# Nanobody substitutions against a bacterial peptidase A2 domain-containing protein

The target was a peptidase A2 domain-containing protein from bacteria.

Target sequence: MGTFFQTIEIAASLSGPFEAIEVLVDTGASYTWIPSPALSRLDTVPLFREQFILADGSIIEREATQIVVRLKDRSLFTICIYGDEGSMPLLGAVTLEEFGLGVDPINKRLIRVPLYLV

Starting nanobody (numbered sequentially, like the target): QVQLQESGGGLVQAGGSLRLSCAASGTISSSNSPGWYRQAPGKEREFVATIFSNGITYYADSVKGRFTISRDNAKNTVYLQMNSLKPEDTAVYYCAVRTVRGNVIKYWGQGTQVTVSS

In silico complex, binder last:
Amino acid sequence: MGTFFQTIEIAASLSGPFEAIEVLVDTGASYTWIPSPALSRLDTVPLFREQFILADGSIIEREATQIVVRLKDRSLFTICIYGDEGSMPLLGAVTLEEFGLGVDPINKRLIRVPLYLV
Amino acid sequence: QVQLQESGGGLVQAGGSLRLSCAASGTISSSNSPGWYRQAPGKEREFVATIFSNGITYYADSVKGRFTISRDNAKNTVYLQMNSLKPEDTAVYYCAVRTVRGNVIKYWGQGTQVTVSS
């Protein structure tokens, strides 16, 4: 269960404007998911569609874009899935890896992790 | 399977209040979130409110400030307190359970009618 909530800031561009949002940190999710109304407020534009295979084998399709996430004094672009209205905002594993962050499940916080060069 | 049963709908004058309840036949796990949706005659079903396991709530803009979602996990029950009701709130209200990961409605309730007279 290593999940907890984290405030991040999101924007459509590096220059903002930024909006704060509380997200569930969930390394079981690959991509970051943000509800469509929040993305619409930022004027993001869908760039592609992505298919997801659910545990029961069914397939769903969602629009995807890139957003800027500001977290731990960095601002980076990351892939973001348009979630349905009322869905939980999720901070996914791809975004964490892009930020060089891992999860401390005991203290329920994000921590810097060394990157391997092999 | 989880069954959802709504109650508390009815006829009310504009400006009045109603409290809807949604009883679940089993535990709604933390990987799912309950919520409320509504469908007015001739319109598409729309999101109203959701509540997550940490107590964070989201509301559609049209109901923000007037409606409050809450839950009692011990009773497997979700509530919607509707205040300052308007004729445009007239709809069938559905309880639903959405997966947090995958963003899919897993279960729908049967619906309860809310009618707001002018």

All structures and outcomes described here were computed from predicted models of the interface, and none was measured.

## Trial 1: V100S

The CDR3 substitution V100S left predicted binding essentially unchanged. The binder's Val100 had rested against target Met88, whereas serine formed a hydrogen bond with target Asp26, and binder Tyr58 gained a contact with target Glu85. The new contacts may have roughly repaid the lost nonpolar one. The starting design remained the incumbent, the design on which the next trial was built.

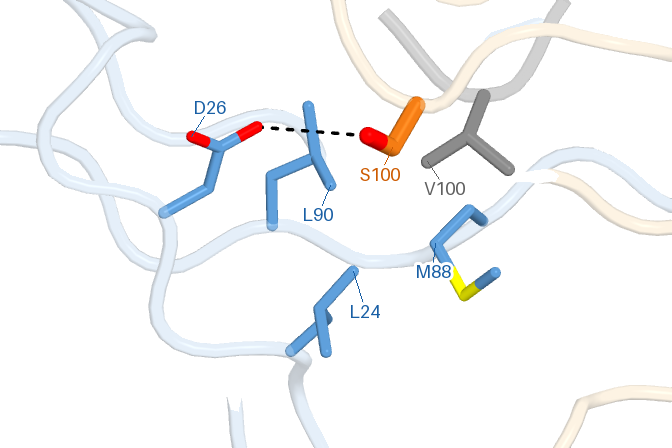
V100S near target Leu24, Asp26, Met88 and Leu90, with the old side chain gray, the new one orange and target residues blue. The close-ups each come from a single predicted structure, whose polar contacts are dashed; the discussion ignores those that don't recur across predictions.

## Trial 2: F52I+G102A+N103T

Combining F52I in CDR2 with G102A and N103T in CDR3 reduced predicted binding. In the incumbent, Phe52 lay against target Ser87 and Met88, and Gly102 grazed target Trp33 and Ile60. Binder Asn103 contacted target Trp33 and Ser87 and made a backbone hydrogen bond to Arg62. The variant could not be placed reliably on the target, and no single substitution could be blamed. All three were dropped.

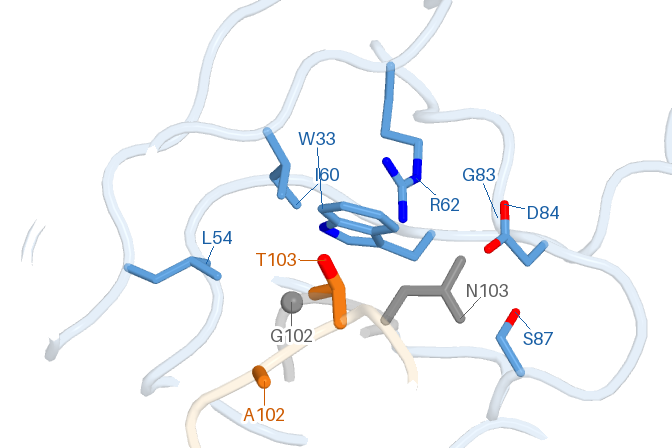
N103T and G102A laid onto the earlier design's pose, with target residues including Trp33, Ile60, Arg62 and Ser87.

## Trial 3: I56N

With I56N in CDR2, the nanobody was less likely to bind, by the model. Its Ile56 had leaned on target Glu22, but the asparagine variant had no dependable binding position. Asparagine is similar in size and much more polar, so the loss of nonpolar surface may have mattered. The incumbent was kept.

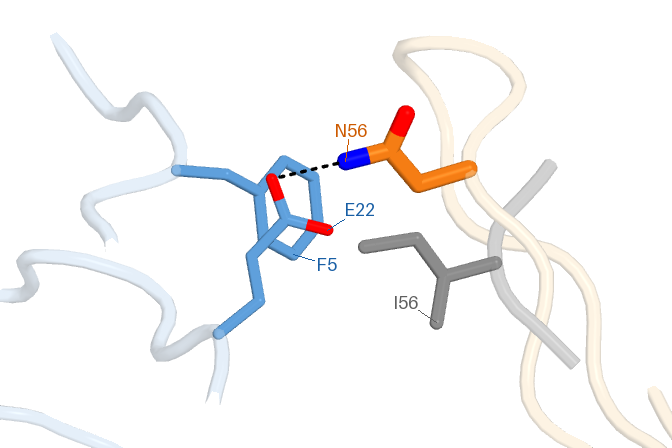
I56N beside target Phe5 and Glu22.

## Trial 4: N103F

N103F, in CDR3, outperformed the starting design in silico and became the incumbent. Like asparagine, phenylalanine touched target Trp33 and made the backbone hydrogen bond to Arg62, but it exchanged target Ser87 for Leu54 and Leu90. An aromatic ring plausibly suited these hydrophobic neighbors better than an amide did. Elsewhere, binder Arg98 gained a close contact with target Asp84, while binder Val100 lost touch with target Met88.

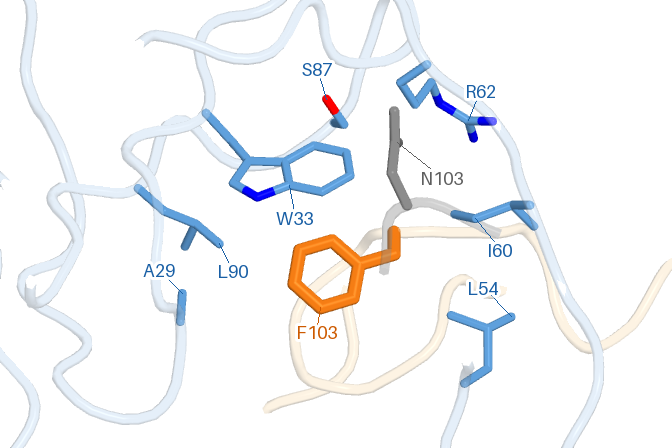
N103F among target residues including Trp33, Leu54, Arg62, Ser87 and Leu90.

## Trial 5: F103G

F103G, at the same position, improved predicted binding again and was carried forward. The ring's contacts with target Trp33, Leu54 and Leu90 disappeared, as did this residue's bond to Arg62, and glycine only brushed target Asp84 and Ser87.

Other binder residues adjusted. Ile56 reached target Phe5, Val100 recovered target Met88, and Arg98 traded its salt bridge and contact with target Asp84 for a hydrogen bond to the Gly86 backbone. Glycine's flexibility may have let the loop settle differently, which would mean that large and small residues helped here by different routes.

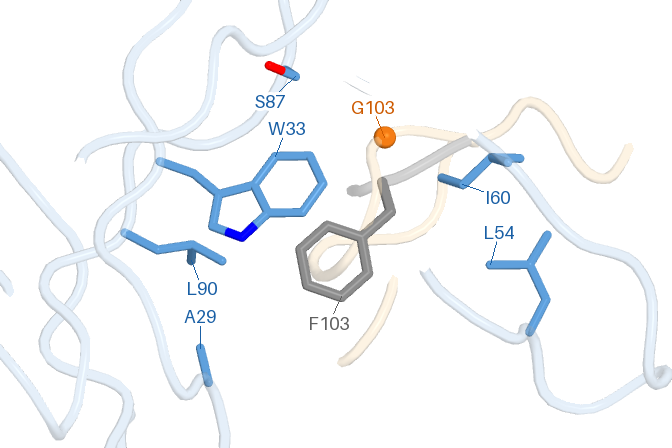
F103G with target residues including Trp33, Leu54, Ser87 and Leu90.

## Trial 6: R101L

The CDR3 variant R101L was expected to be a weaker binder and was set aside. Binder Arg101 had formed a salt bridge with target Asp26 and touched Gly28. Leucine kept the Gly28 contact and added target Ala29, but it could not pair with a carboxylate. Binder Arg98 regained its salt bridge to target Asp84, while its hydrogen bond to Gly86 gave way to simple contact. Losing the charge pair at Asp26 was the likeliest cost.

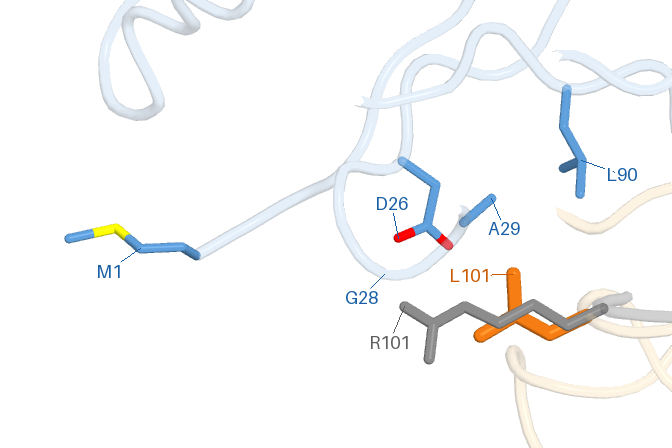
R101L near target residues including Asp26, Gly28 and Ala29.

## Trial 7: R101G

Predicted binding fell sharply with R101G, so the incumbent kept its arginine. Glycine left no side chain to reach target Asp26 or Gly28, and the model found no convincing arrangement for the complex. Together with the leucine result, this suggested that both the charge and the bulk of binder Arg101 contributed.

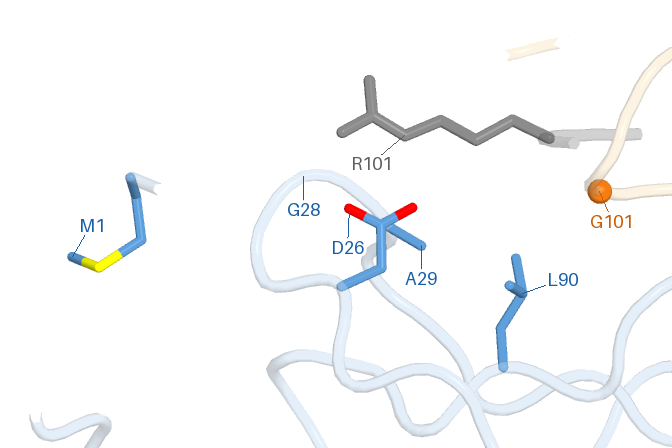
R101G with target Met1, Asp26, Gly28, Ala29 and Leu90.

## Trial 8: F52I

Tried alone, F52I underperformed the incumbent by a wide margin in silico and was discarded. The binder's Phe52 ring had been nestled against target Phe5, Met88 and Pro89. With isoleucine, the nanobody's placement became uncertain. A branched aliphatic side chain probably could not replace the broad, flat face that the ring offered this nonpolar patch.

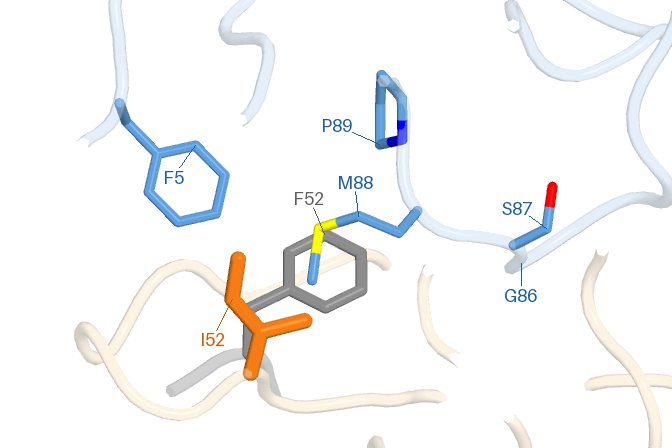
F52I laid onto the earlier design's pose, near target residues including Phe5, Met88 and Pro89.

## Trial 9: F52T

F52T also made the nanobody far less likely to bind, by the model. Threonine is smaller and more polar than isoleucine, and presumably no better at covering target Phe5, Met88 and Pro89. Again there was no trustworthy complex from which to read new contacts. Binder Phe52 stayed.

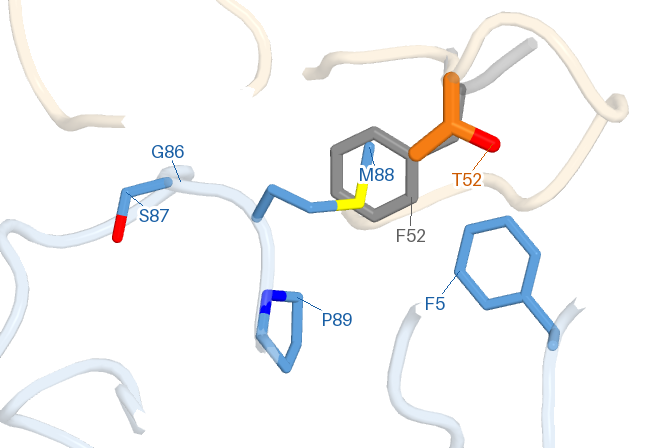
F52T superimposed on the earlier design's pose, with target Phe5 and Gly86 through Pro89.

## Trial 10: Y58F

Y58F, in CDR2, made no appreciable difference to predicted binding and was not adopted. Binder Tyr58 had contacted target Gly86, and phenylalanine touched Ser87 and Pro89 as well. Binder Arg98 shifted a contact from target Ser87 to Gly86. The tyrosine hydroxyl appeared dispensable in this design, and touching more residues brought no evident advantage.

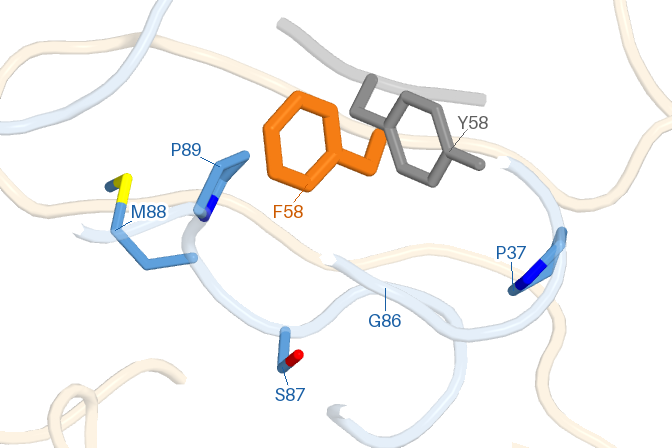
Y58F beside target Pro37 and Gly86 through Pro89.

## Trial 11: T50K

The CDR2 substitution T50K was computed to be strongly unfavorable and was rejected. Binder Thr50 had made only glancing contact with target Gly86, yet the lysine variant could not be positioned with confidence. A long, charged side chain may have lacked room there. A residue that contributes little contact can still occupy a restrictive site.

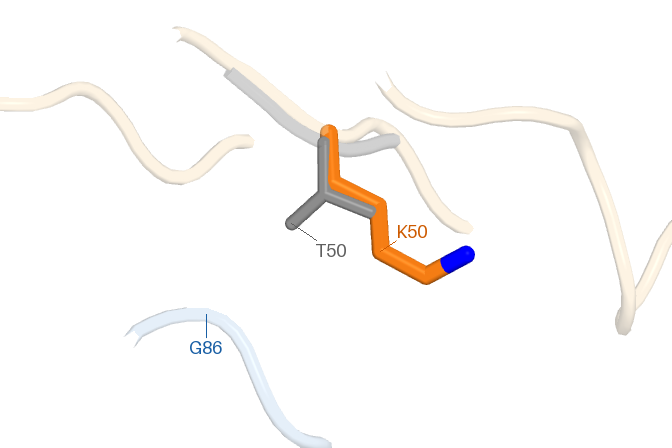
T50K laid onto the earlier design's pose, next to target Gly86.

## Trial 12: I56R+Y59H+V100I

I56R and Y59H in CDR2, together with V100I in CDR3, gave what was expected to be a stronger binder, and all three entered the incumbent. Binder Ile56 had touched target Phe5 and Glu22; arginine gave up Phe5 but stayed against Glu22 and formed a salt bridge with it. Binder Ile100 contacted target Met88 as valine had, and position 59 had no persistent target contact before or after. The new charge pair was a plausible explanation, as was the larger hydrophobic side chain, but the trial did not separate the three substitutions.

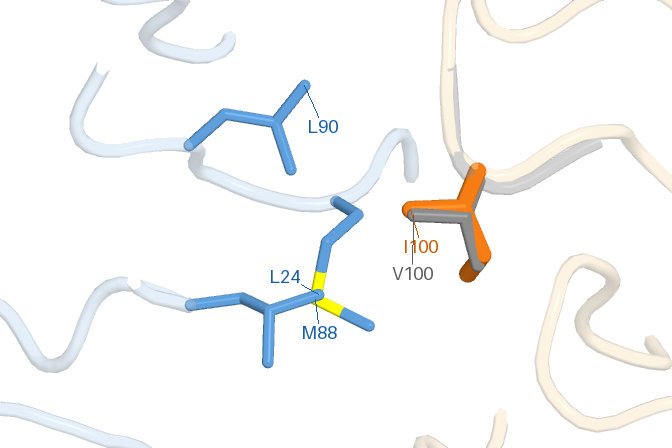
V100I near target Leu24, Met88 and Leu90.

## Trial 13: R98E+I100V+G103S

The CDR3 combination R98E+I100V+G103S greatly reduced predicted binding, leaving the incumbent in place. Binder Arg98 had hydrogen-bonded to the backbone of target Glu85 and Gly86 and touched Ser87, whereas glutamate scarcely reached Gly86. Binder Val100 still met target Met88, and Ser103 sat against target Asp84, which glycine had only skimmed. A negative charge near the target's Asp84 and Glu85 could well have been costly, although the other two substitutions may have contributed.

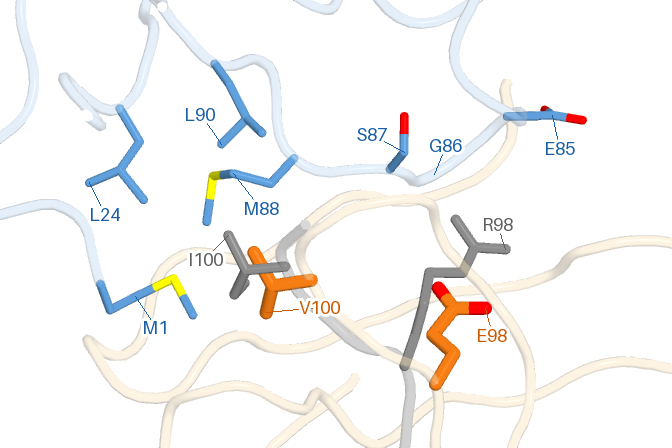
R98E and I100V with target residues including Glu85, Gly86, Ser87 and Met88.

## Trial 14: R98Q

R98Q underperformed in silico and was not retained. Glutamine preserved the hydrogen bond to the target's Gly86 backbone, but lost arginine's bond to Glu85 and its contact with Ser87. This single substitution showed that binder Arg98 mattered to the prediction in its own right, probably because a long, positive hydrogen-bond donor suited the acidic target loop.

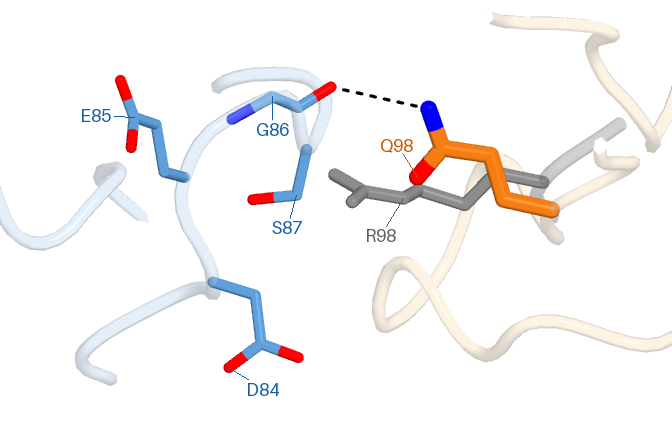
R98Q beside target Asp84, Glu85, Gly86 and Ser87.

## Trial 15: F52L

The F52L variant was expected to be a much weaker binder and was dropped. In this incumbent, Phe52 lay against target Ser87, Met88 and Pro89, and leucine yielded no reliable binding geometry. Since leucine, like isoleucine, is hydrophobic, nonpolar character alone seemed insufficient. The ring's size or shape probably counted too.

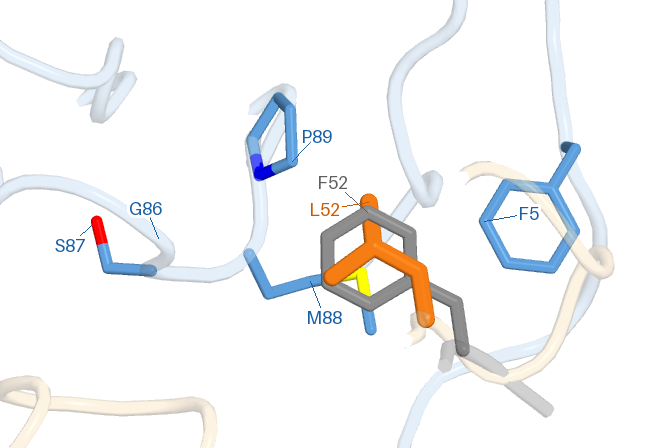
F52L with target Phe5 and Gly86 through Pro89.

## Trial 16: F52P+G102L+V104I

F52P in CDR2 with G102L and V104I in CDR3 was computed to be highly unfavorable, and the incumbent stood. Previously, binder Phe52 had covered target Ser87 through Pro89, Gly102 had made a backbone hydrogen bond to target Arg62, and Val104 had touched target Leu54 and Ile60.

The variant sat differently on the target: Pro52 met target Tyr116, Leu102 met target Ala93 and Glu97, and Ile104 met target Thr27 and Pro105. Binder Thr50 and Tyr58 both left target Gly86. The new contacts probably reflected disruption of the original fit. Losing the ring had been damaging before, but its share here could not be isolated.

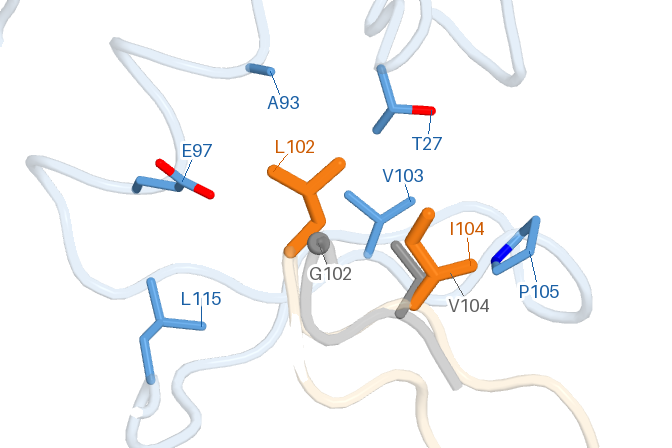
G102L and V104I with the old binder laid onto the new pose, near target residues including Thr27, Ala93, Glu97 and Pro105.

## Trial 17: I105V

I105V, in CDR3, improved predicted binding and became the incumbent. Neither isoleucine nor valine made lasting contact with the target, so direct contacts did not explain the result. Nearby, binder Ile100 and Gly102 gained backbone-to-backbone hydrogen bonds with target Met88 and Asp84, respectively, and Arg101 reached target Leu90. Meanwhile, binder Phe52 lost target Ser87, Asn54 lost target Phe5, and Arg98 lost its bond to target Glu85. The smaller side chain may have acted indirectly, by altering how CDR3 lay.

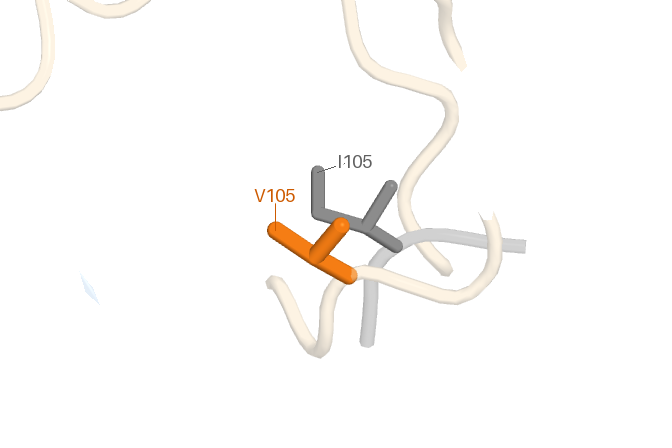
I105V, with no target residue close enough to be drawn.

## The final design and what the target favored

The best design overall carried I56R+Y59H+V100I+N103G+I105V relative to the start. It far outperformed the starting nanobody in silico, and its interface was predicted with confidence.

Final sequence: QVQLQESGGGLVQAGGSLRLSCAASGTISSSNSPGWYRQAPGKEREFVATIFSNGRTYHADSVKGRFTISRDNAKNTVYLQMNSLKPEDTAVYYCAVRTIRGGVVKYWGQGTQVTVSS

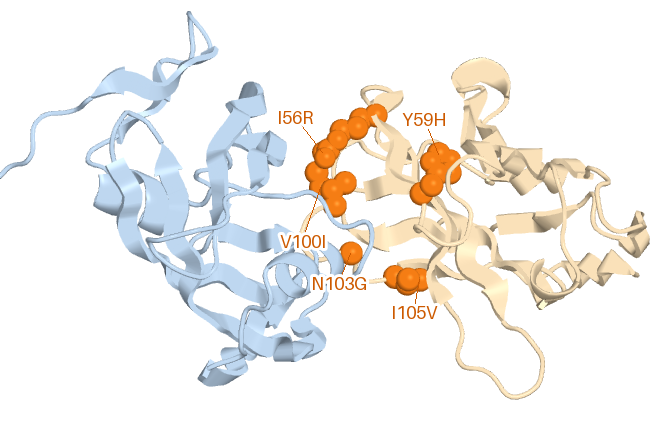
The whole final complex, with the target pale blue, the binder pale orange and side chains that differ from the start shown as orange spheres.

The predictions favored a binder that gripped the target loop from Asp84 to Met88. In the final model, the binder's framework Phe47 and its CDR2 residues Thr50 and Tyr58 gathered around target Gly86, with Tyr58 also hydrogen-bonding to target Glu85. Three binder side chains had the clearest support: aromatic Phe52 against target Met88, Arg98 donating a hydrogen bond to the target's Gly86 backbone, and Arg101 paired with target Asp26.

In the binder's CDR3, the predictions preferred glycine at 103 and valine at 105, in a loop whose backbone bonded to the target at positions 100 and 102. Binder position 58 accepted either tyrosine or phenylalanine. Arg56, His59 and Ile100 were supported only as a group, and the salt bridge to target Glu22 was not among the final model's main contacts.

The changes to avoid in the binder, by the model, were replacing the ring at 52 with a nonaromatic side chain, removing the positive charge at 98 or 101, and introducing lysine at 50 or asparagine at 56.